# Reading a nanobody interface with Wag31, one replacement at a time

The target is the cell wall synthesis protein Wag31 from Micrococcales.

Target sequence: MLARDVTEKRFTPTRFREGYAMDDVDAFLERIHATLTAYEQGTAVDVLADVDVVNARFQPTKFREGYSQDEVDDFLDEVVAELRRRESAGGR

Starting nanobody, numbered sequentially along the chain: QVQLQESGGGLVQPGGSLRLSCAASGDIFRILSVGWYRQSPGKQRELVATIFSDGNTIHVYSVKGRFTISRENAKNAWYLQMNSLKPEDTGVYYCHASRYRRPESWGQGTQVTVSS

Structure prediction before any mutation:
Amino acid sequence: MLARDVTEKRFTPTRFREGYAMDDVDAFLERIHATLTAYEQGTAVDVLADVDVVNARFQPTKFREGYSQDEVDDFLDEVVAELRRRESAGGR
Amino acid sequence: QVQLQESGGGLVQPGGSLRLSCAASGDIFRILSVGWYRQSPGKQRELVATIFSDGNTIHVYSVKGRFTISRENAKNAWYLQMNSLKPEDTGVYYCHASRYRRPESWGQGTQVTVSS
Repeated sequence: MLARDVTEKRFTPTRFREGYAMDDVDAFLERIHATLTAYEQGTAVDVLADVDVVNARFQPTKFREGYSQDEVDDFLDEVVAELRRRESAGGR
Repeated sequence: QVQLQESGGGLVQPGGSLRLSCAASGDIFRILSVGWYRQSPGKQRELVATIFSDGNTIHVYSVKGRFTISRENAKNAWYLQMNSLKPEDTGVYYCHASRYRRPESWGQGTQVTVSS
């Protein structure tokens, strides 16, 4: 997984079920993107850790469009796995 | 669209300080993050620091403790305070904005030269 994969990721909008607030998810994706960018250039220090992704919480949507919770959760599981690989290979 | 204008670059001696500014105009309420990148001669553009909409920051290893990214919401401006400058900090510094569901924006760059 590369920083550009975060930029290209698309989630299905929700209309008739609870989703995650799009602005919350998008703001968190920016942290993931910057973290992966720092790893790719070999300069990562005090970046987002795998545990921060595990503990991330997003506002639910009830009366407006949001992102599919399952799709966001599945993508964040991929991010956790990637961050663990990066942390193991070179330390934190 | 967001237009970004950098300023504050210049020539400074090693150990000196500069403050870079990035002023944004246009649809600024959709900005999710602002970052500073730099490009040294013969090298690729690299991330230096990023500030996110929630106020969290990342500073890369080579500048942590010396550079500080900050934001002034009232002026739609972002700053990079650069202290303890070294010759290896020489390069063109670019302001970069990421926006919700819109193309990213880059400034035209400001030259920073650290030389005795």

All structures and outcomes here are computed predictions, untested by experiment.

## F52H

In the binder's CDR2 loop, F52 rests against E30, R31 and A34 on a target helix. What happens when histidine takes its place?

Result: F52H is predicted to diminish binding greatly, so the starting design remains the current lead. The variant has no reliable placement on the target. A smaller, more polar ring may be a poor match for A34 and the hydrocarbon stems of E30 and R31.

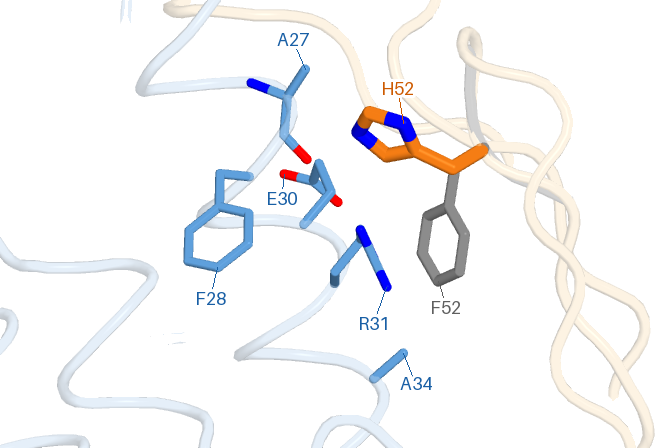
F52H overlaid on the earlier design's pose, with the old side chain in gray, the new one in orange, and target A27, F28, E30, R31 and A34 in blue. In every panel, a dashed line is a polar contact in that particular model; the discussion ignores those that don't recur across predictions.

## Y100G

The binder's Y100, in CDR3, lies against target M22 and D26. What follows from removing its side chain with Y100G?

Result: The variant comes out far ahead in the prediction and becomes the current lead. G100 only grazes target E30, while binder R101 gains hydrogen bonds to the backbone of target T7 and K9 and approaches the similarly charged R10. Losing the ring, or gaining glycine's flexibility, probably lets the loop settle more comfortably against the target.

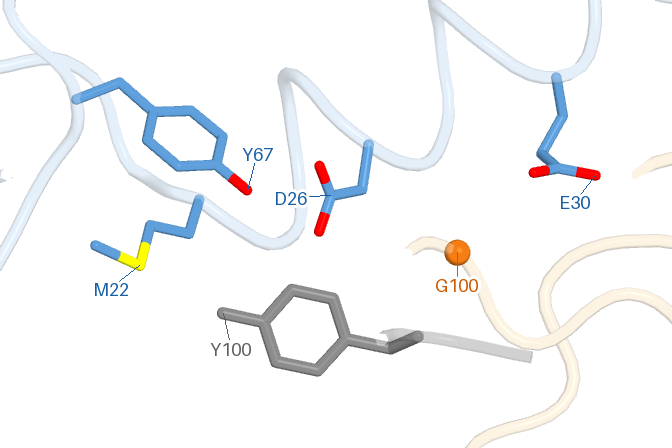
Y100G with target M22, D26, E30 and Y67.

## G100I

The binder's G100 now makes just a glancing contact with target E30. How does a branched, hydrophobic isoleucine fare there?

Result: G100I is strongly disfavored by the calculation, and glycine stays. I100 touches target V6, T7, D26, L29 and E30 and makes a backbone hydrogen bond to E30, but binder R101 loses its bond to the T7 backbone. Both tyrosine and isoleucine touch more of the target than glycine and fare worse, suggesting that bulk here interferes with the loop's fit.

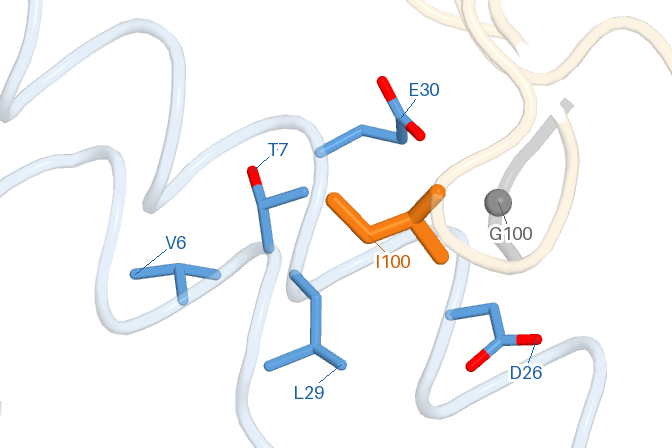
G100I with target V6, T7, D26, L29 and E30.

## S53T

S53, in the binder's CDR2, only brushes target A27. Does the extra methyl group of threonine make a difference?

Result: S53T is predicted to be harmless but offers no clear gain, so it is not kept. T53 still just brushes A27, and binder T50 picks up a contact with target A34. Position 53 seems too peripheral for so small a replacement to matter.

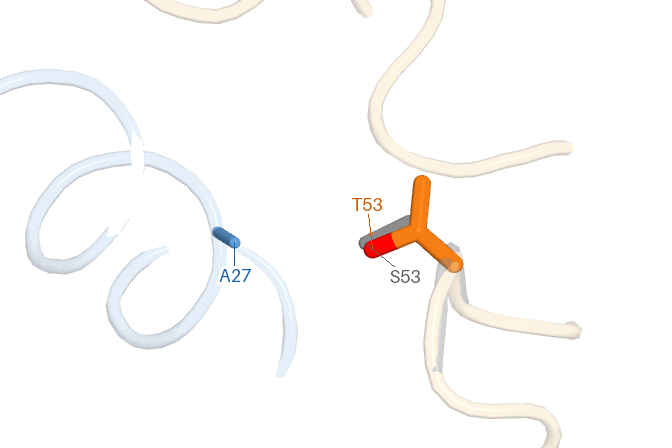
S53T with target A27.

## S98T

In CDR3, the binder's S98 forms a hydrogen bond with target E30. What does threonine, which also carries a hydroxyl, do here?

Result: The prediction is about level, and the current lead keeps serine. T98 retains the bond and also presses against E30. Elsewhere, binder L32 reaches target A27 and binder D54 forms a salt bridge with target R31, while binder S33 loses its hydrogen bond to E30. The gains and the loss may offset each other.

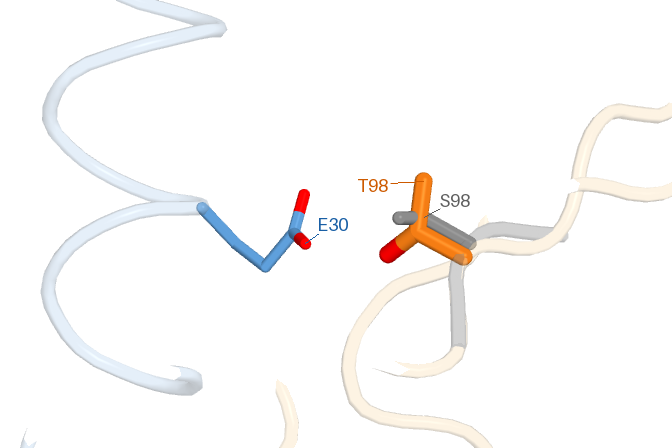
S98T with target E30.

## F52L

The ring of binder F52 covers target E30, R31 and A34. How does leucine, hydrophobic but not aromatic, compare?

Result: This variant is a much poorer predicted binder and is set aside. Its position on the target is uncertain, so new contacts cannot be assigned. Hydrophobic character alone appears insufficient, and the broad, flat face of phenylalanine may be what suits this stretch of helix.

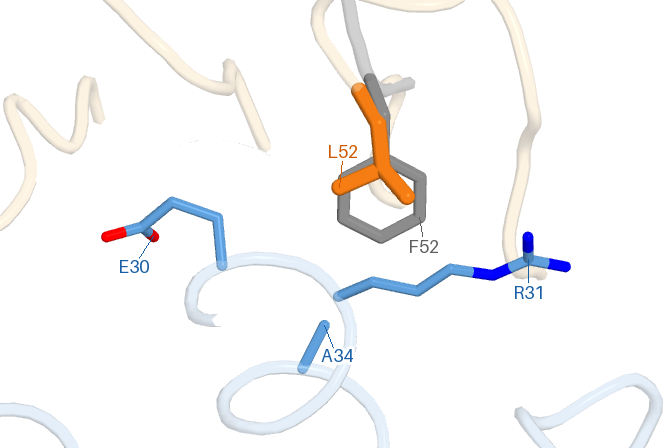
F52L with target E30, R31 and A34.

## N56W

The binder's N56, in CDR2, scarcely reaches target R31. What happens with tryptophan, the largest side chain?

Result: N56W comes out behind in the prediction and is dropped. W56 lies against target R31, V47 and L48, and binder D54 gains a salt bridge with R31, but binder S33 no longer packs against target E30. Accommodating the large ring may shift the binder away from a better fit around E30.

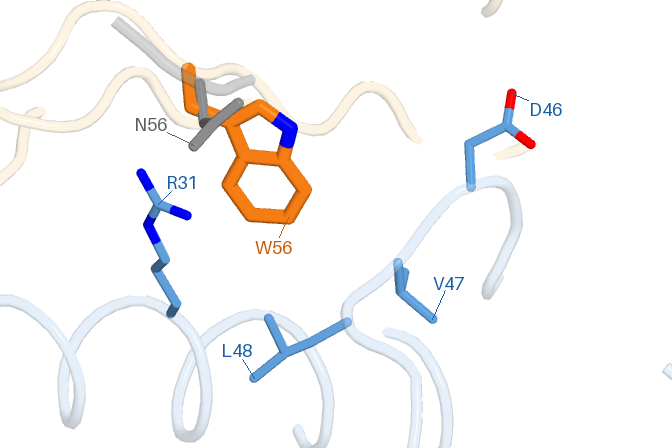
N56W with target R31, D46, V47 and L48.

## F52D

Binder F52 meets a negative E30, a positive R31 and a nonpolar A34 on the target. How does this mixed surface receive an aspartate?

Result: F52D is predicted to be very harmful, and phenylalanine stays. No dependable bound arrangement emerges. Although aspartate could in principle pair with R31, it gives up the ring's packing surface and would bring negative charge close to E30, either of which could account for the loss.

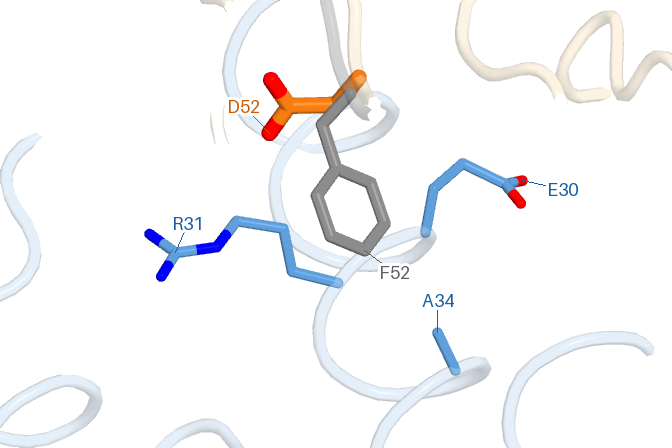
F52D with target E30, R31 and A34.

## R101H

In the current lead, R101 of CDR3 hydrogen bonds to the backbone of target V6, T7 and K9, forms a salt bridge with D26, and sits near the positive R10. What changes with the shorter, mostly neutral histidine?

Result: Predicted binding hardly moves, and arginine is retained. H101 only skims target R10 and D26. Relief from repulsion by R10 may balance the lost bonds, or those bonds may be worth little. Either way, the benefit of Y100G is unlikely to rest on the R101 bonds alone.

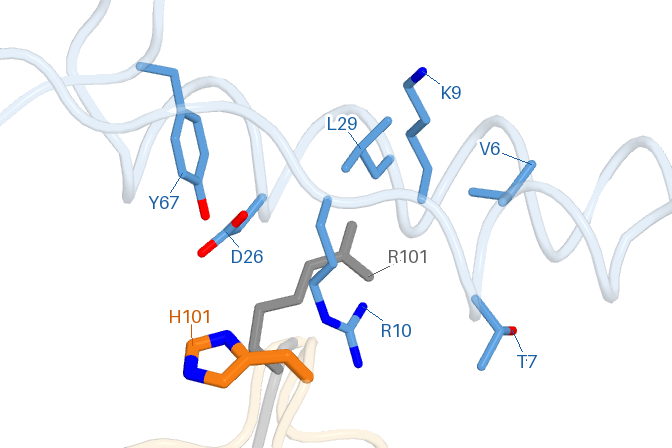
R101H with target V6, T7, K9, R10, D26, L29 and Y67.

## L32H

In CDR1, the binder's L32 nestles against target D26 and E30. How does a polar histidine do beside these acidic residues?

Result: The calculation heavily disfavors L32H, so leucine remains. The variant cannot be placed with confidence. Acidic side chains have carbon atoms as well as charged tips, and leucine probably fits against that carbon surface in a way that a rigid, polar ring cannot.

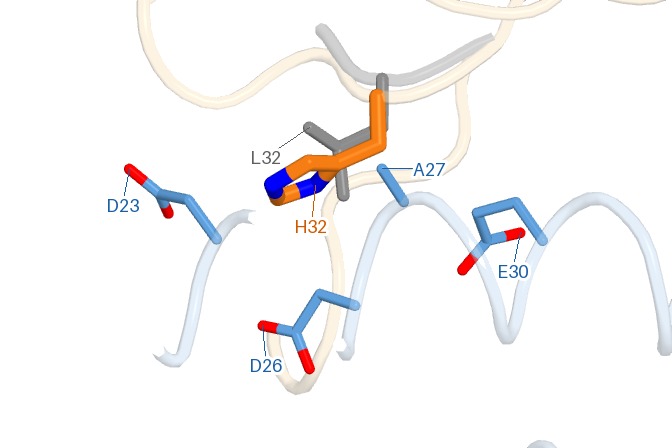
L32H with target D23, D26, A27 and E30.

## F52G

Glycine at binder position 52 removes the whole side chain that contacts target E30, R31 and A34. How does the interface respond?

Result: F52G falls far behind in the prediction and is not kept. G52 makes no consistent contact with the target. Binder T50 and N56 now touch target A34 and R31, respectively, while binder I58 loses target V47. The neighbors seem to cover part of the vacated surface without making up for the ring.

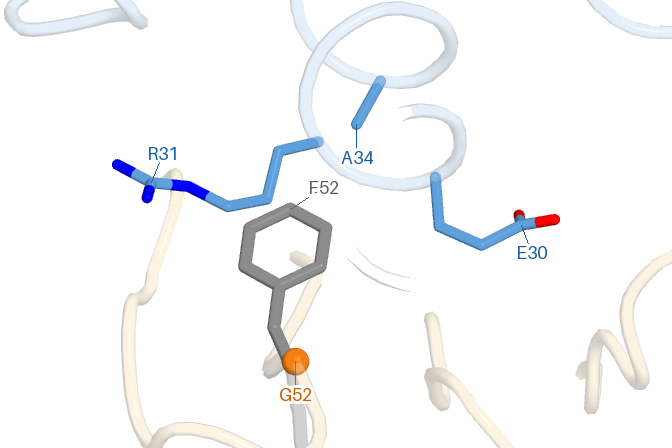
F52G with target E30, R31 and A34.

## S33I

The binder's S33, in CDR1, sits against target E30 and hydrogen bonds to it. What is the effect of isoleucine here?

Result: S33I is predicted to diminish binding sharply, and serine stays. There is no trustworthy model of the bound variant. Isoleucine removes the hydroxyl and adds nonpolar bulk beside a carboxylate. Since S98T loses the S33 hydrogen bond at no clear net cost, crowding may be an important part of the problem.

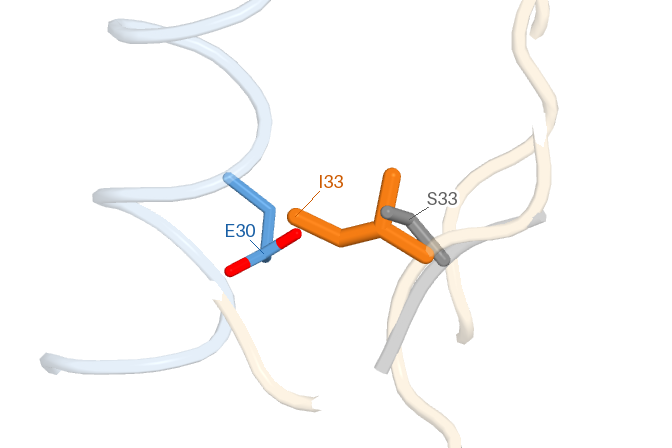
S33I overlaid on the earlier design's pose, with target E30.

## F52Y

Tyrosine keeps the ring that binder F52 lays across target E30, R31 and A34, and adds a hydroxyl. What does that addition do?

Result: F52Y is a far poorer predicted binder, leaving the current lead unchanged. Even this close relative yields no reliable placement. The hydroxyl may lack room, or may be buried without a hydrogen bonding partner, though there are no dependable contacts to test either idea.

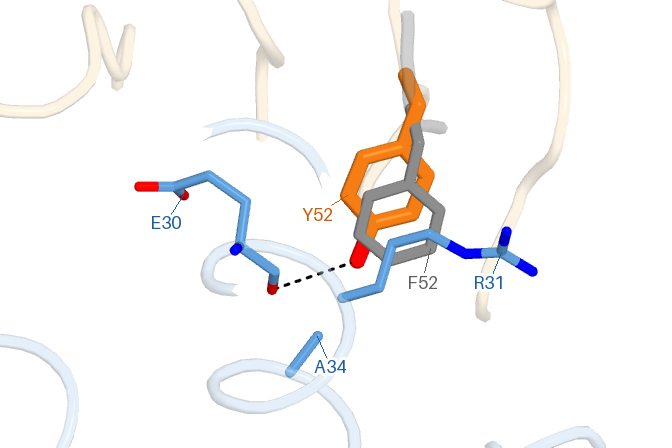
F52Y with target E30, R31 and A34.

## S33H

Binder S33 touches target E30 and donates a hydrogen bond to it. How does histidine, another potential donor, perform?

Result: The replacement is predicted to be severely harmful and is discarded. How the variant would sit on the target is unresolved. With both a nonpolar and a polar larger residue disfavored, the simplest inference is that position 33 has room only for something small.

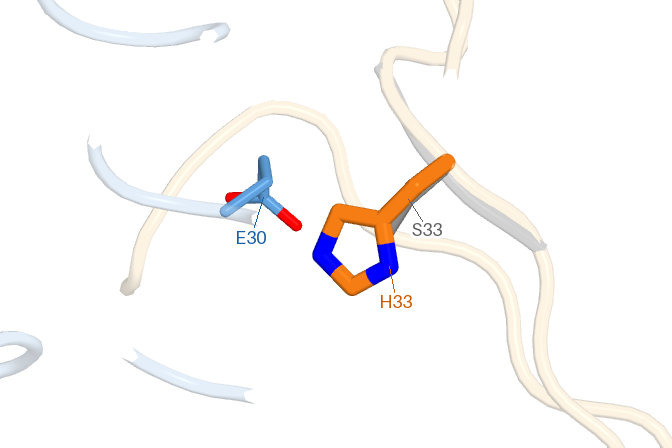
S33H overlaid on the earlier design's pose, with target E30.

## L32I

Binder L32 leans on target D26 and E30. Isoleucine has the same atoms but branches closer to the backbone, so does the shape matter?

Result: L32I is disfavored by the calculation, though less severely than L32H, and leucine is kept. I32 still contacts D26 and E30, but Y61 in the binder's framework loses its contact with target V45. The altered branching may tilt the binder enough to loosen another part of the interface.

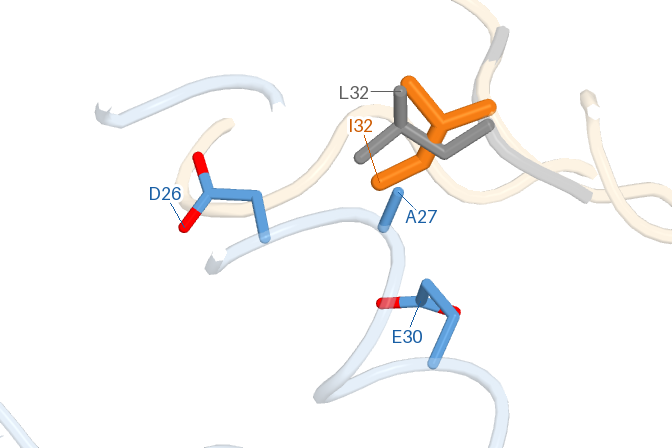
L32I with target D26, A27 and E30.

## N56I

Binder N56 has only a faint contact with target R31. What comes of putting a medium-sized, hydrophobic isoleucine there?

Result: The calculation shows no real preference, and asparagine stays. I56 packs against R31, yet the closer contact brings no evident benefit. Taken with N56W, this suggests an edge position that tolerates moderate bulk but not a very large ring.

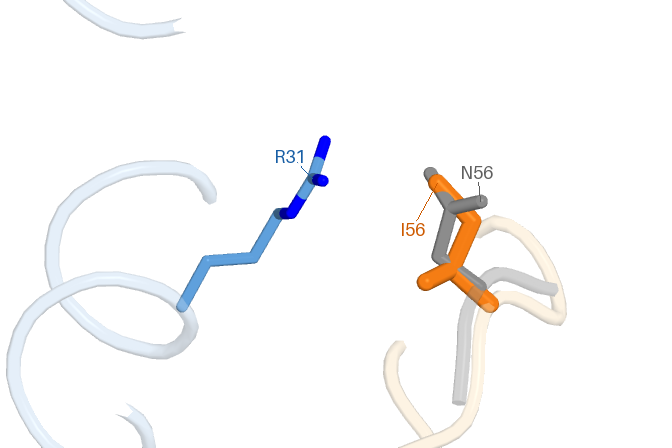
N56I with target R31.

## I58L

In CDR2, the binder's I58 contacts target A34 on the helix and V47 in a loop. What happens when its branch point moves outward in leucine?

Result: I58L is predicted to boost binding, and it joins Y100G in the current lead. L58 touches the same A34 and V47, so the contacts alone do not explain the gain. Leucine may simply fit this nonpolar patch with less strain.

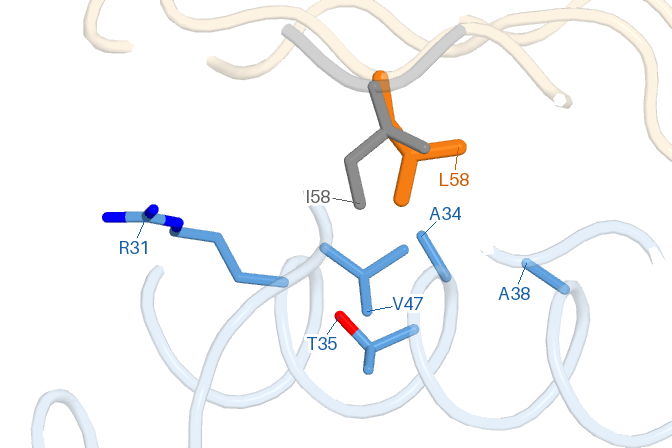
I58L with target R31, A34, T35, A38 and V47.

## R102G

The binder's R102, in CDR3, has no lasting contact with the target. Does trading its charge and length for glycine's flexibility change anything?

Result: The variant runs about even with the current lead in the prediction and is not adopted. G102 likewise has no steady partner on the target, so this side chain probably contributes little to the interface.

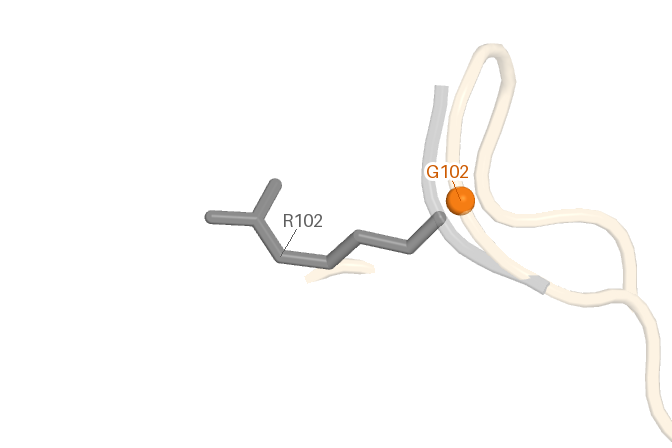
R102G, with no target residue near enough to be drawn.

## F52L in the L58 background

With leucine now at binder position 58, F52 still rests on target E30, R31 and A34. How does F52L fare in this setting?

Result: It comes out far behind in the prediction, and F52 is retained. Once again, no convincing bound arrangement is found. Although binder positions 52 and 58 both touch target A34, the replacement at 58 apparently does not relieve the need for the ring.

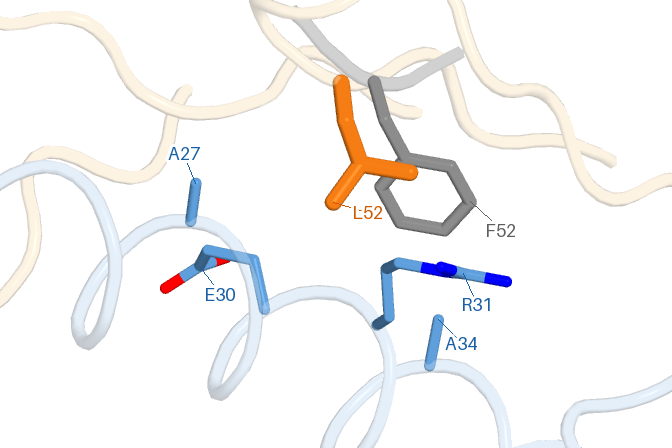
F52L with target A27, E30, R31 and A34.

## Y100G+I58L

The best design overall carries Y100G+I58L. It is a far better predicted binder than the starting nanobody, and its interface is modelled with confidence.

Final sequence: QVQLQESGGGLVQPGGSLRLSCAASGDIFRILSVGWYRQSPGKQRELVATIFSDGNTLHVYSVKGRFTISRENAKNAWYLQMNSLKPEDTGVYYCHASRGRRPESWGQGTQVTVSS

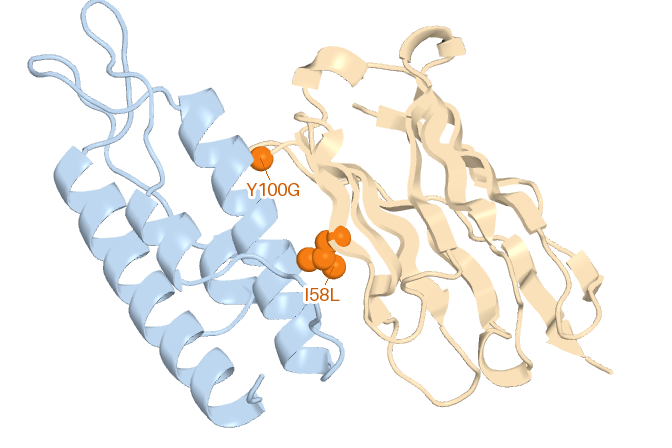
The whole final complex, with the target in pale blue, the binder in pale orange and the side chains that differ from the start as orange spheres.

## What Wag31 wants from a binder

The predictions favor a close fit against the target helix around D26, E30, R31 and A34. At binder position 52 they call for phenylalanine, with histidine, leucine, aspartate, glycine and tyrosine all strongly disfavored. Leucine is preferred over isoleucine both at 32, against target D26 and E30, and at 58, against target A34 and V47, so shape appears to matter as well as hydrophobicity.

Around target E30, the calculation favors small hydroxyl side chains on the binder: serine at 33, and serine or threonine at 98. At binder position 100 it prefers glycine to either bulky residue tried.

The binder's framework completes the modelled interface. L47 meets target T37 and Q41, V60 and Y61 lie against target T43, Y61 also touches target V45, and K64 forms a salt bridge with target D46. No variant alters these positions, so their preferences remain untested.

Binder positions 53, 56, 101 and 102 each accept a replacement with little predicted effect. The predictions argue against bulk at 33 or 100, histidine at 32, tryptophan at 56 and every tested departure from F52. They also caution against judging a design by how much it touches, since several variants add contacts with no gain in predicted binding, while the largest gain comes from taking a side chain away.